Side-chain changes in a minibinder against a Helicobacter antitoxin

The target is a YwqK family antitoxin from a Helicobacter toxin-antitoxin system, or possibly one domain of it.

Target sequence: MGFKKVKSKNAILSMILCSAASFSLLHADNLKECESEEDKKAGCIEKVYDDNGNLTMERPYKNGVLHGIGKMYYGSGILEAEMPVKNGKVEDIYKRYYESGSLSAEKAFKNGKAEGIGKQYYEDGNLGYEIPFKNDKREGVAKVYYPNGDIFAEIPYTNDKINGIVKFYDKGKKLVW

Starting binder sequence: MLEELLKERREFNKNFDKDFRKLMEEIERVFKDLKKSDDPEERKRIMRRLASSLARLQQLMEDDPDIALLIPARS

In silico complex, binder last:
């Protein structure tokens, strides 16, 4: 009867296979380029180029509709935007970047509609403003910030319209309106 | 055209930080002017400046993803 070395090797192999499976899942989005409508059903990525031959967009498909993470690029090749799409509808967090590579904006979506907080950043990474959304409409108090992070304004929205008192703060944190 | 739309968006993104800071400075100036003024007609003009600046602030804050950029090419 053999030693438990076989169990030890099976545990190592199981760990290697789990790592390989994780690595394969990280690379599973390496879709072939779309060549037909049949490819869009099976899964493929459409690449769009500008007039200078630079890649500007990647549009993933599955089941004949946009599905996966849509991407946009600056002419420099730097990532400009990521748009997650499920079954033809924007889902999860849309992200946009400055050409420096820093995050410029993010906005939450559910079922193709803005739902949650939308944010815009200064290029140094500090928050510029945040807007609450419900069902694709501004709903709640938007907050605007000085570059140093101090509150500058609060703007109450209902159904995409300012509804209430807009508040402005000076740098002494004193309400001025 | 796609290239024209991308150029316009990129110009907006490039200038956002600068334009946003300038607008905040203008709004601060409005409130300084209101603190100094007791003349009703002058205050009315200053309040019109605030309304214009607020409208511009809302325009800067409404830049959303253009879903049309993801519309698949027909060919």
């Amino acid at each position: 009867m053999g030693f438990k070395k076989v169990k030890s090797k099976n545990a190592i192999l199981s760990m290697i296979l789990c790592s390989a499976a994780s690595f394969s899942l990280l690379h599973a989005d390496n879709l072939k380029e779309c060549e037909s409508e049949e490819d869009k059903k099976a899964g493929c990525i459409e690449k769009v180029y500008d007039d200078n031959g630079n890649l500007t967009m990647e549009r993933p498909y599955k089941n004949g509709v946009l599905h996966g993470i849509g991407k946009m690029y600056y002419g420099s090749g730097i990532l400009e935007a990521e748009m997650p799409v499920k079954n033809g509808k924007v889902e999860d967090i849309y992200k946009r970047y400055y050409e420096s590579g820093s995050l410029s904006a993010e906005k939450a979506f559910k079922n193709g509609k803005a739902e949650g907080i939308g944010k815009q950043y200064y290029e140094d990474g500090n928050l510029g403003y945040e807007i609450p959304f419900k069902n694709d409409k501004r709903e709640g108090v938007a907050k605007v910030y000085y570059p140093n992070g101090d509150i500058f304004a609060e703007i109450p929205y209902t159904n995409d319209k300012i509804n209430g008192i807009v508040k402005f703060y000076d740098k002494g944190k004193k309400l001025v309106w | 055209m796609l290239e024209e739309l991308l150029k316009e968006r990129r110009e907006f993104n490039k200038n956002f930080d600068k334009d946003f800071r300038k607008l905040m400075e203008e709004i601060e100036r409005v409130f300084k002017d209101l603190k100094k003024s007791d003349d009703p007609e002058e205050r009315k003009r200053i309040m019109r400046r605030l309304a214009s600046s607020l409208a511009r602030l809302q325009q800067l804050m409404e830049d959303d993803p253009d879903i049309a950029l993801l519309i698949p090419a027909r060919s």

All structures and effects on binding described here are computed predictions, not laboratory measurements.

The first candidate changes the binder from R to K at position 9, K to E at 14 and M to K at 47. In the starting design, its parent, R9 grazes target E80, K14 has no stable partner and M47 rests on target W177. The mutations are predicted to be tolerated, without gain, so the parent stays. K9 lies near the like-charged target R96 and K47 leaves W177, suggesting that the methionine contact is dispensable.

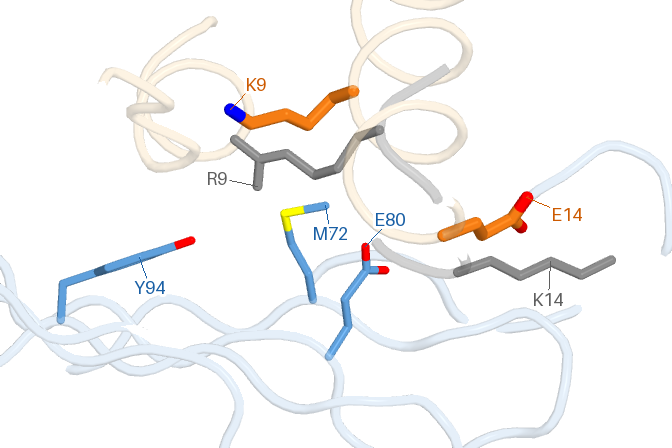
R to K at 9 and K to E at 14, with old side chains gray, new ones orange and target M72, E80 and Y94 blue. Dashes in these pictures mark polar contacts in a single prediction; some don't hold up in repeat predictions, and the text doesn't count them.

Next come E to Q at position 28, F to W at 31 and L to Q at 60. E28 hydrogen-bonds to target Y146, F31 lies against target F168 and W177, and L60 brushes target Y129. This candidate is disfavored by the calculation and dropped. Q28 loses the hydrogen bond, W31 trades target W177 for F152 and L175, and the binder shifts. The larger ring may fit this aromatic patch less well.

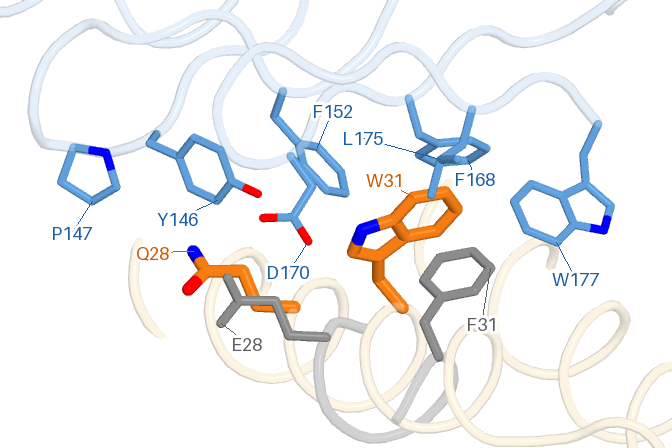
F to W at 31 and E to Q at 28, with target Y146, F152, F168 and W177.

Another candidate carries L to M at position 50, Q to F at 58 and M to N at 61, all in helix 2. L50 touches target F168, Q58 meets target I162, and M61 sits among target Y129, I131, V144 and I155. The set is predicted to be damaging. The binder moves, F58 occupies the methionine's site, N61 hydrogen-bonds to target Q120, and M50 keeps the leucine's partner. Added bulk at 58 or lost nonpolar surface at 61 could be responsible.

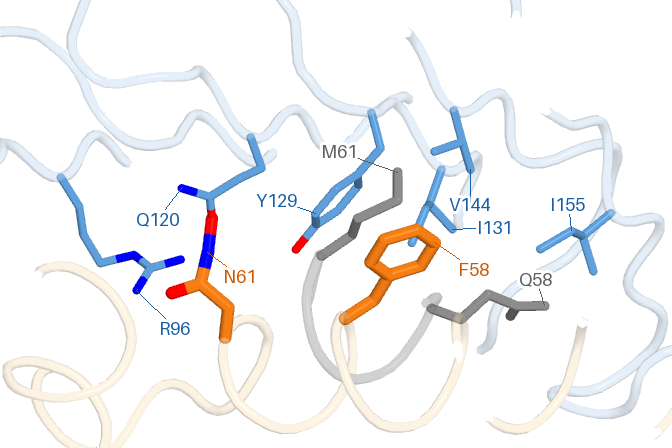
M to N at 61 and Q to F at 58, parent overlaid on the new pose, with target Q120, Y129, I131 and I155.

The parent then receives L to V at position 2, R to K at 9 and L to H at 54. The old residues contact target M57, E80 (lightly) and I162, respectively. The calculation is indifferent, and the parent stands. V2 loses contact, K9 again approaches target R96, and H54 settles on target F168. The hydrogen bond from E28 to target Y146 also disappears, so it probably matters little.

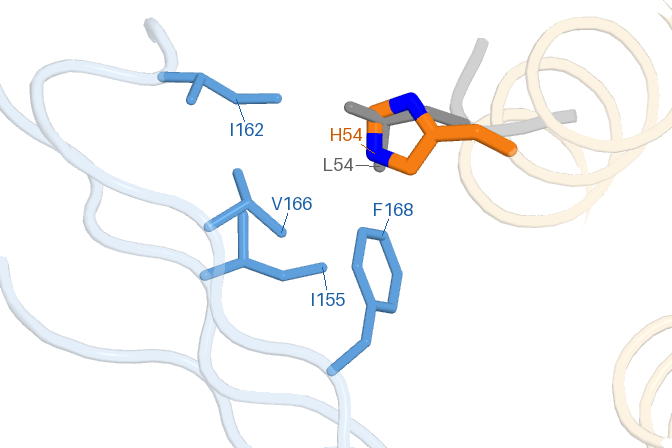
L to H at 54, with target I155, I162, V166 and F168.

F to Y at position 20 is combined with E to W at 28 and L to D at 54. F20 nestles against target Y122, Y129 and V144, while E28 and L54 meet target Y146 and I162. The combination is strongly disfavored by the calculation. In a shifted pose, Y20 touches target Q120 and Y129, W28 adds target F152, and D54 forms a salt bridge with target R138 and a hydrogen bond with Y157. These bonds may not repay the cost of placing polar groups where nonpolar ones packed.

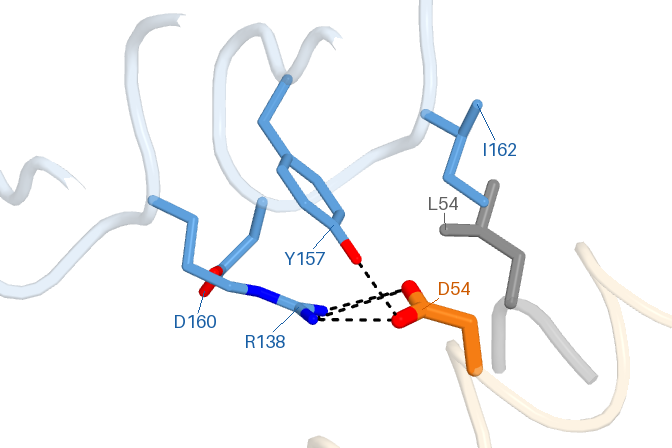
L to D at 54, parent overlaid on the new pose, with target R138, Y157 and I162.

The next mutations are E to Q at position 3, K to W at 35 and P to Y at 72. E3 lies by target D50 and D51, K35 has no lasting partner, and P72 skims target R59 and Y61. They are predicted to be tolerated but are not kept. Q3 and W35 make only glancing contacts, whereas Y72 lies against target R59, G70, M83 and V85. Losses elsewhere, including P65 against target F109, may cancel that gain.

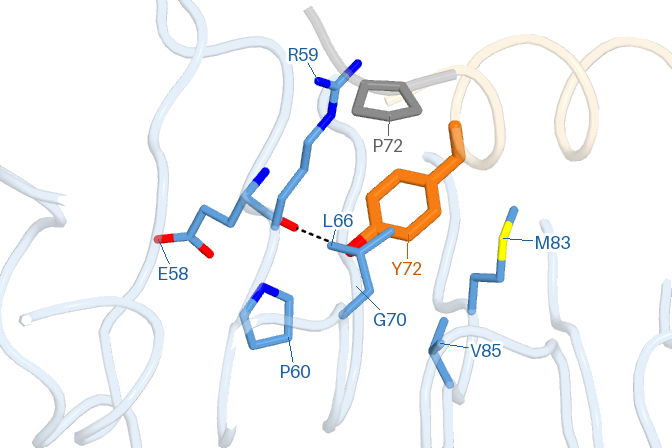
P to Y at 72, parent overlaid on the new pose, with target R59, G70, M83 and V85.

A further candidate has F to Y at position 16, E to P at 28 and P to R at 72. F16 rests on target Q120 and Y129, E28 bonds to target Y146, and P72 is at the interface's fringe. The result is predicted to be damaging. Y16 retains only target Q120, P28 meets target F152, and R72 hardly reaches target R59. Proline lacks a backbone hydrogen-bond donor and may disturb helix 1.

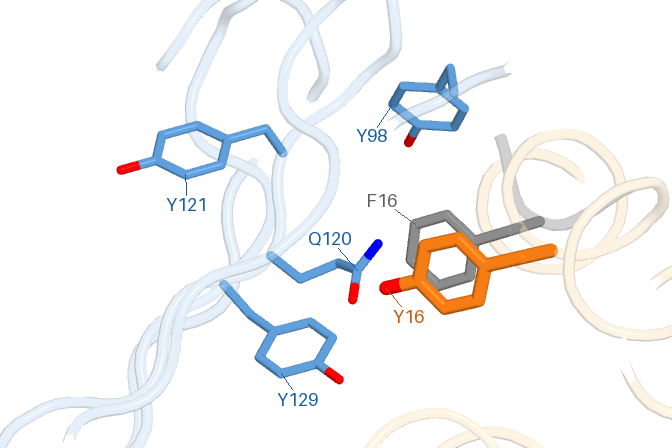
F to Y at 16, with target Y98, Q120 and Y129.

D to S at position 17 comes with Q to L at 58 and A to Y at 68. D17 touches target Y122 and hydrogen-bonds to the E123 backbone, Q58 meets target I162, and A68 makes no stable contact. This candidate is favored by the calculation and becomes the parent. S17 keeps the aspartate's contacts and adds packing against target Y98 and E123, L58 stays on target I162, and Y68 finds no partner. Removing a negative charge beside a glutamate may help, as may matching leucine with isoleucine, but neither effect is isolated.

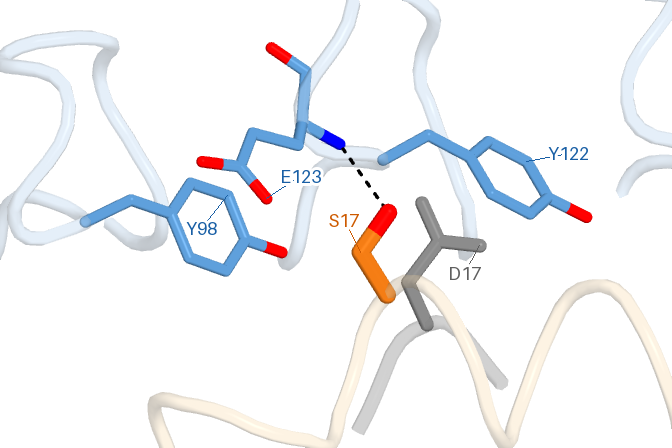
D to S at 17, with target Y98, Y122 and E123.

On this parent, the changes are M to R at position 24, A to V at 51 and I to Y at 71. M24 contacts target V144, Y146, P147 and F152, A51 has no steady partner, and loop residue I71 touches target L66 and M83. The trio is predicted to be advantageous and is carried forward. As the binder resettles, R24 keeps target V144 and F152 and hydrogen-bonds to the Y145 backbone. V51 reaches target V166, and Y71 lies along target M83, K89 and V90, bonding to the G88 backbone. Arginine and tyrosine both pair a packing surface with a polar tip, which plausibly suits nonpolar patches bordered by exposed backbone.

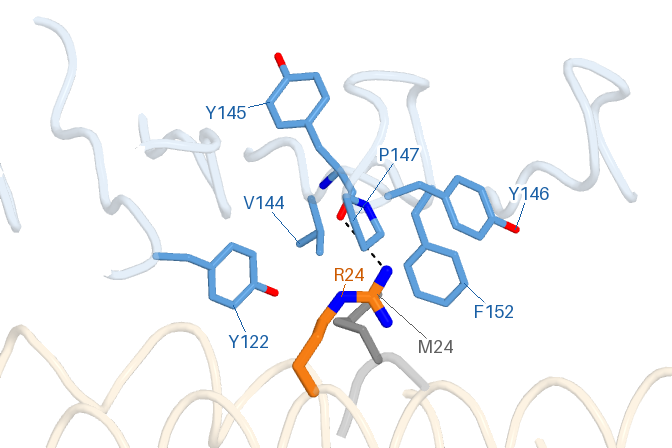
M to R at 24, with target V144, Y145 and F152.

The following candidate has K to E at position 14, A to V at 55 and I to L at 67. K14 lacks a partner, A55 grazes target Y157 and I162, and I67 in helix 3 sits on target M83 and Y94. It is strongly disfavored by the calculation. Each new residue keeps the same neighbors, and the L67 backbone even bonds to target Y94. Helix 1 loses some packing against target Y74, E80 and R96, but the local contacts do not explain so large a decline.

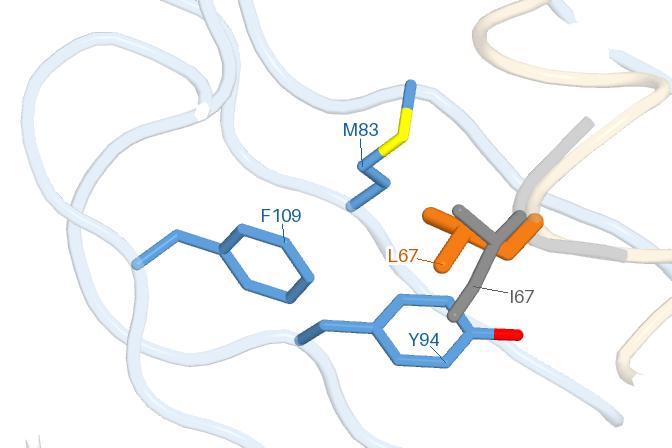
I to L at 67, with target M83, Y94 and F109.

K to E at position 14 is next joined by E to N at 28 and M to K at 47. K14 is unengaged, E28 touches target Y146, and M47 touches target F168 and W177. These mutations are predicted to be tolerated, and the parent is retained. E14 and N28 make no stable contact and K47 only faint ones, so all three positions appear secondary.

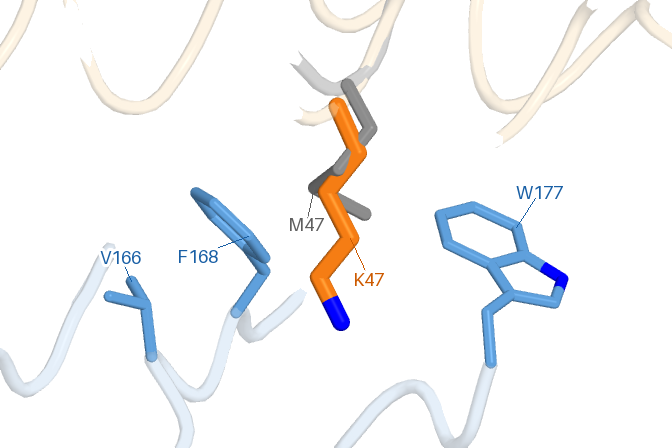
M to K at 47, with target V166, F168 and W177.

Another set is E to M at position 28, F to L at 31 and M to Q at 47. E28 and M47 have the partners just described, while F31 is surrounded by target F152, F168, D170, L175 and W177. The set is predicted to be severely damaging. The pose changes, L31 cedes target F152 and D170 to M28, and Q47 disengages. Since 28 and 47 accept other replacements, loss of the ring at 31 is the likeliest cause.

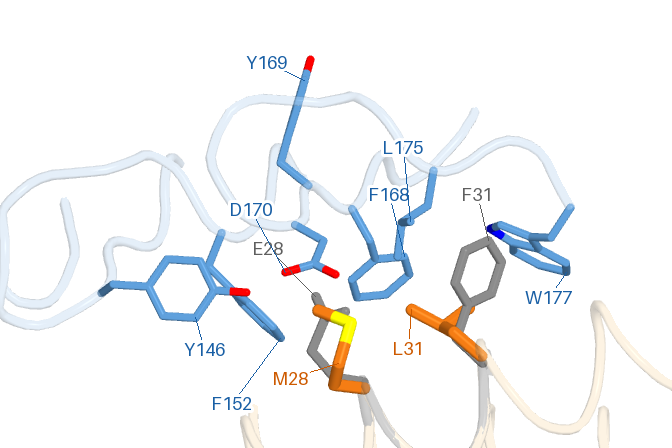
F to L at 31 and E to M at 28, parent overlaid on the new pose, with target F152, F168, L175 and W177.

L to H at position 50 accompanies L to F at 57 and I to A at 67. L50 rests on target F168, L57 on target Y129, and I67 on target M83 and Y94. The candidate is heavily disfavored by the calculation. The binder moves, and none of the new side chains holds a contact. Alanine is probably too short to replace isoleucine, and the rings may fit poorly in leucine sites.

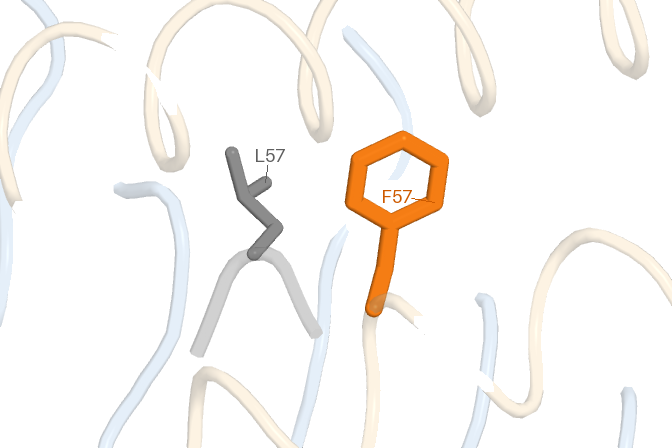
L to F at 57, parent overlaid on the new pose, with no target residue within drawing range.

The parent next takes F to W at position 16, F to K at 20 and E to I at 62. The two phenylalanines together cover target Y98, Q120, Y122 and Y129, and E62 touches target F133 and forms a salt bridge with K107. The changes are predicted to be very damaging. W16 turns to target R96, K20 scarcely reaches target Q120, and I62 meets target F133 and R138 without a salt bridge. Lost aromatic packing and lost charge pairing may both contribute.

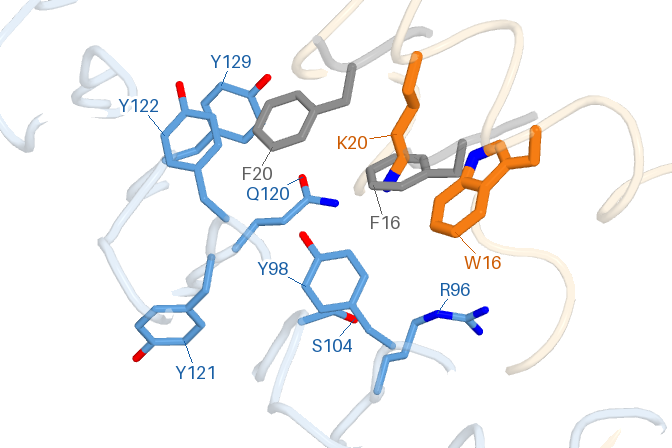
F to K at 20 and F to W at 16, with target R96, Y98, Q120, Y122 and Y129.

F to M at position 20 is tried with R to I at 24 and L to A at 50. F20 contacts target Q120, Y122 and Y129, R24 contacts target V144, Y145 and F152, and L50 contacts target F168. This combination is disfavored by the calculation. In an altered pose, M20 touches target Y122 and V144, I24 touches target Y146 and F152 without the backbone bond, and A50 loses contact. Nonpolar character alone seems insufficient at these sites.

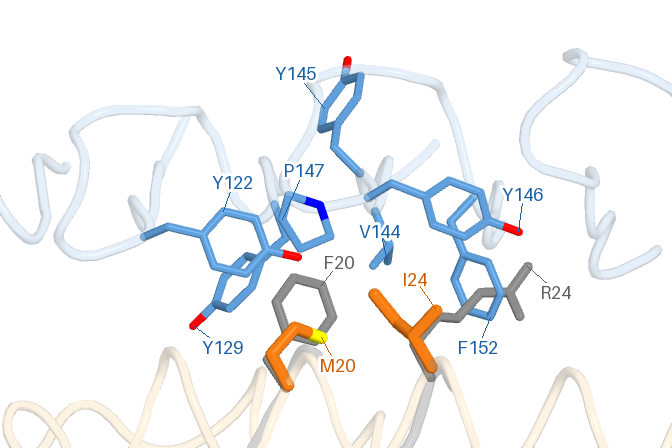
R to I at 24 and F to M at 20, parent overlaid on the new pose, with target Y122, V144, Y145 and F152.

The best design overall thus carries S17, R24, V51, L58, Y68 and Y71. It is favored over the start by the calculation, and its interface is confidently predicted.

Final binder sequence: MLEELLKERREFNKNFSKDFRKLREEIERVFKDLKKSDDPEERKRIMRRLVSSLARLLQLMEDDPDIYLLYPARS

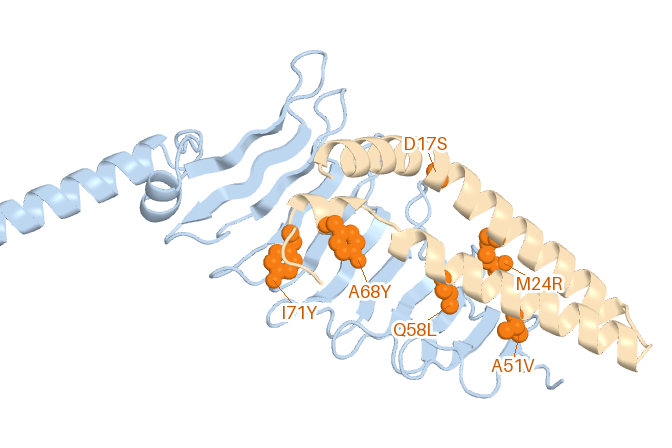
The final complex, with the target pale blue, the binder pale orange and side chains that differ from the start as orange spheres.

The predictions favor a binder that covers the target's aromatic-rich strands and loops: F16 and F20 among target Y98, Y122 and Y129, F31 by target F152, F168 and W177, and aliphatic side chains at binder positions 50, 51, 57, 58 and 67. Around these, they favor a small neutral hydrogen-bonding residue at 17, and side chains at 24 and 71 that both pack and reach the target backbone. Binder positions 14 and 47 appear more forgiving. Because mutations come in groups, each preference is an inference. On that basis, the predictions argue against replacing F20 or F31, shrinking 50 or 67 to alanine, placing aspartate at 54 or putting proline within helix 1.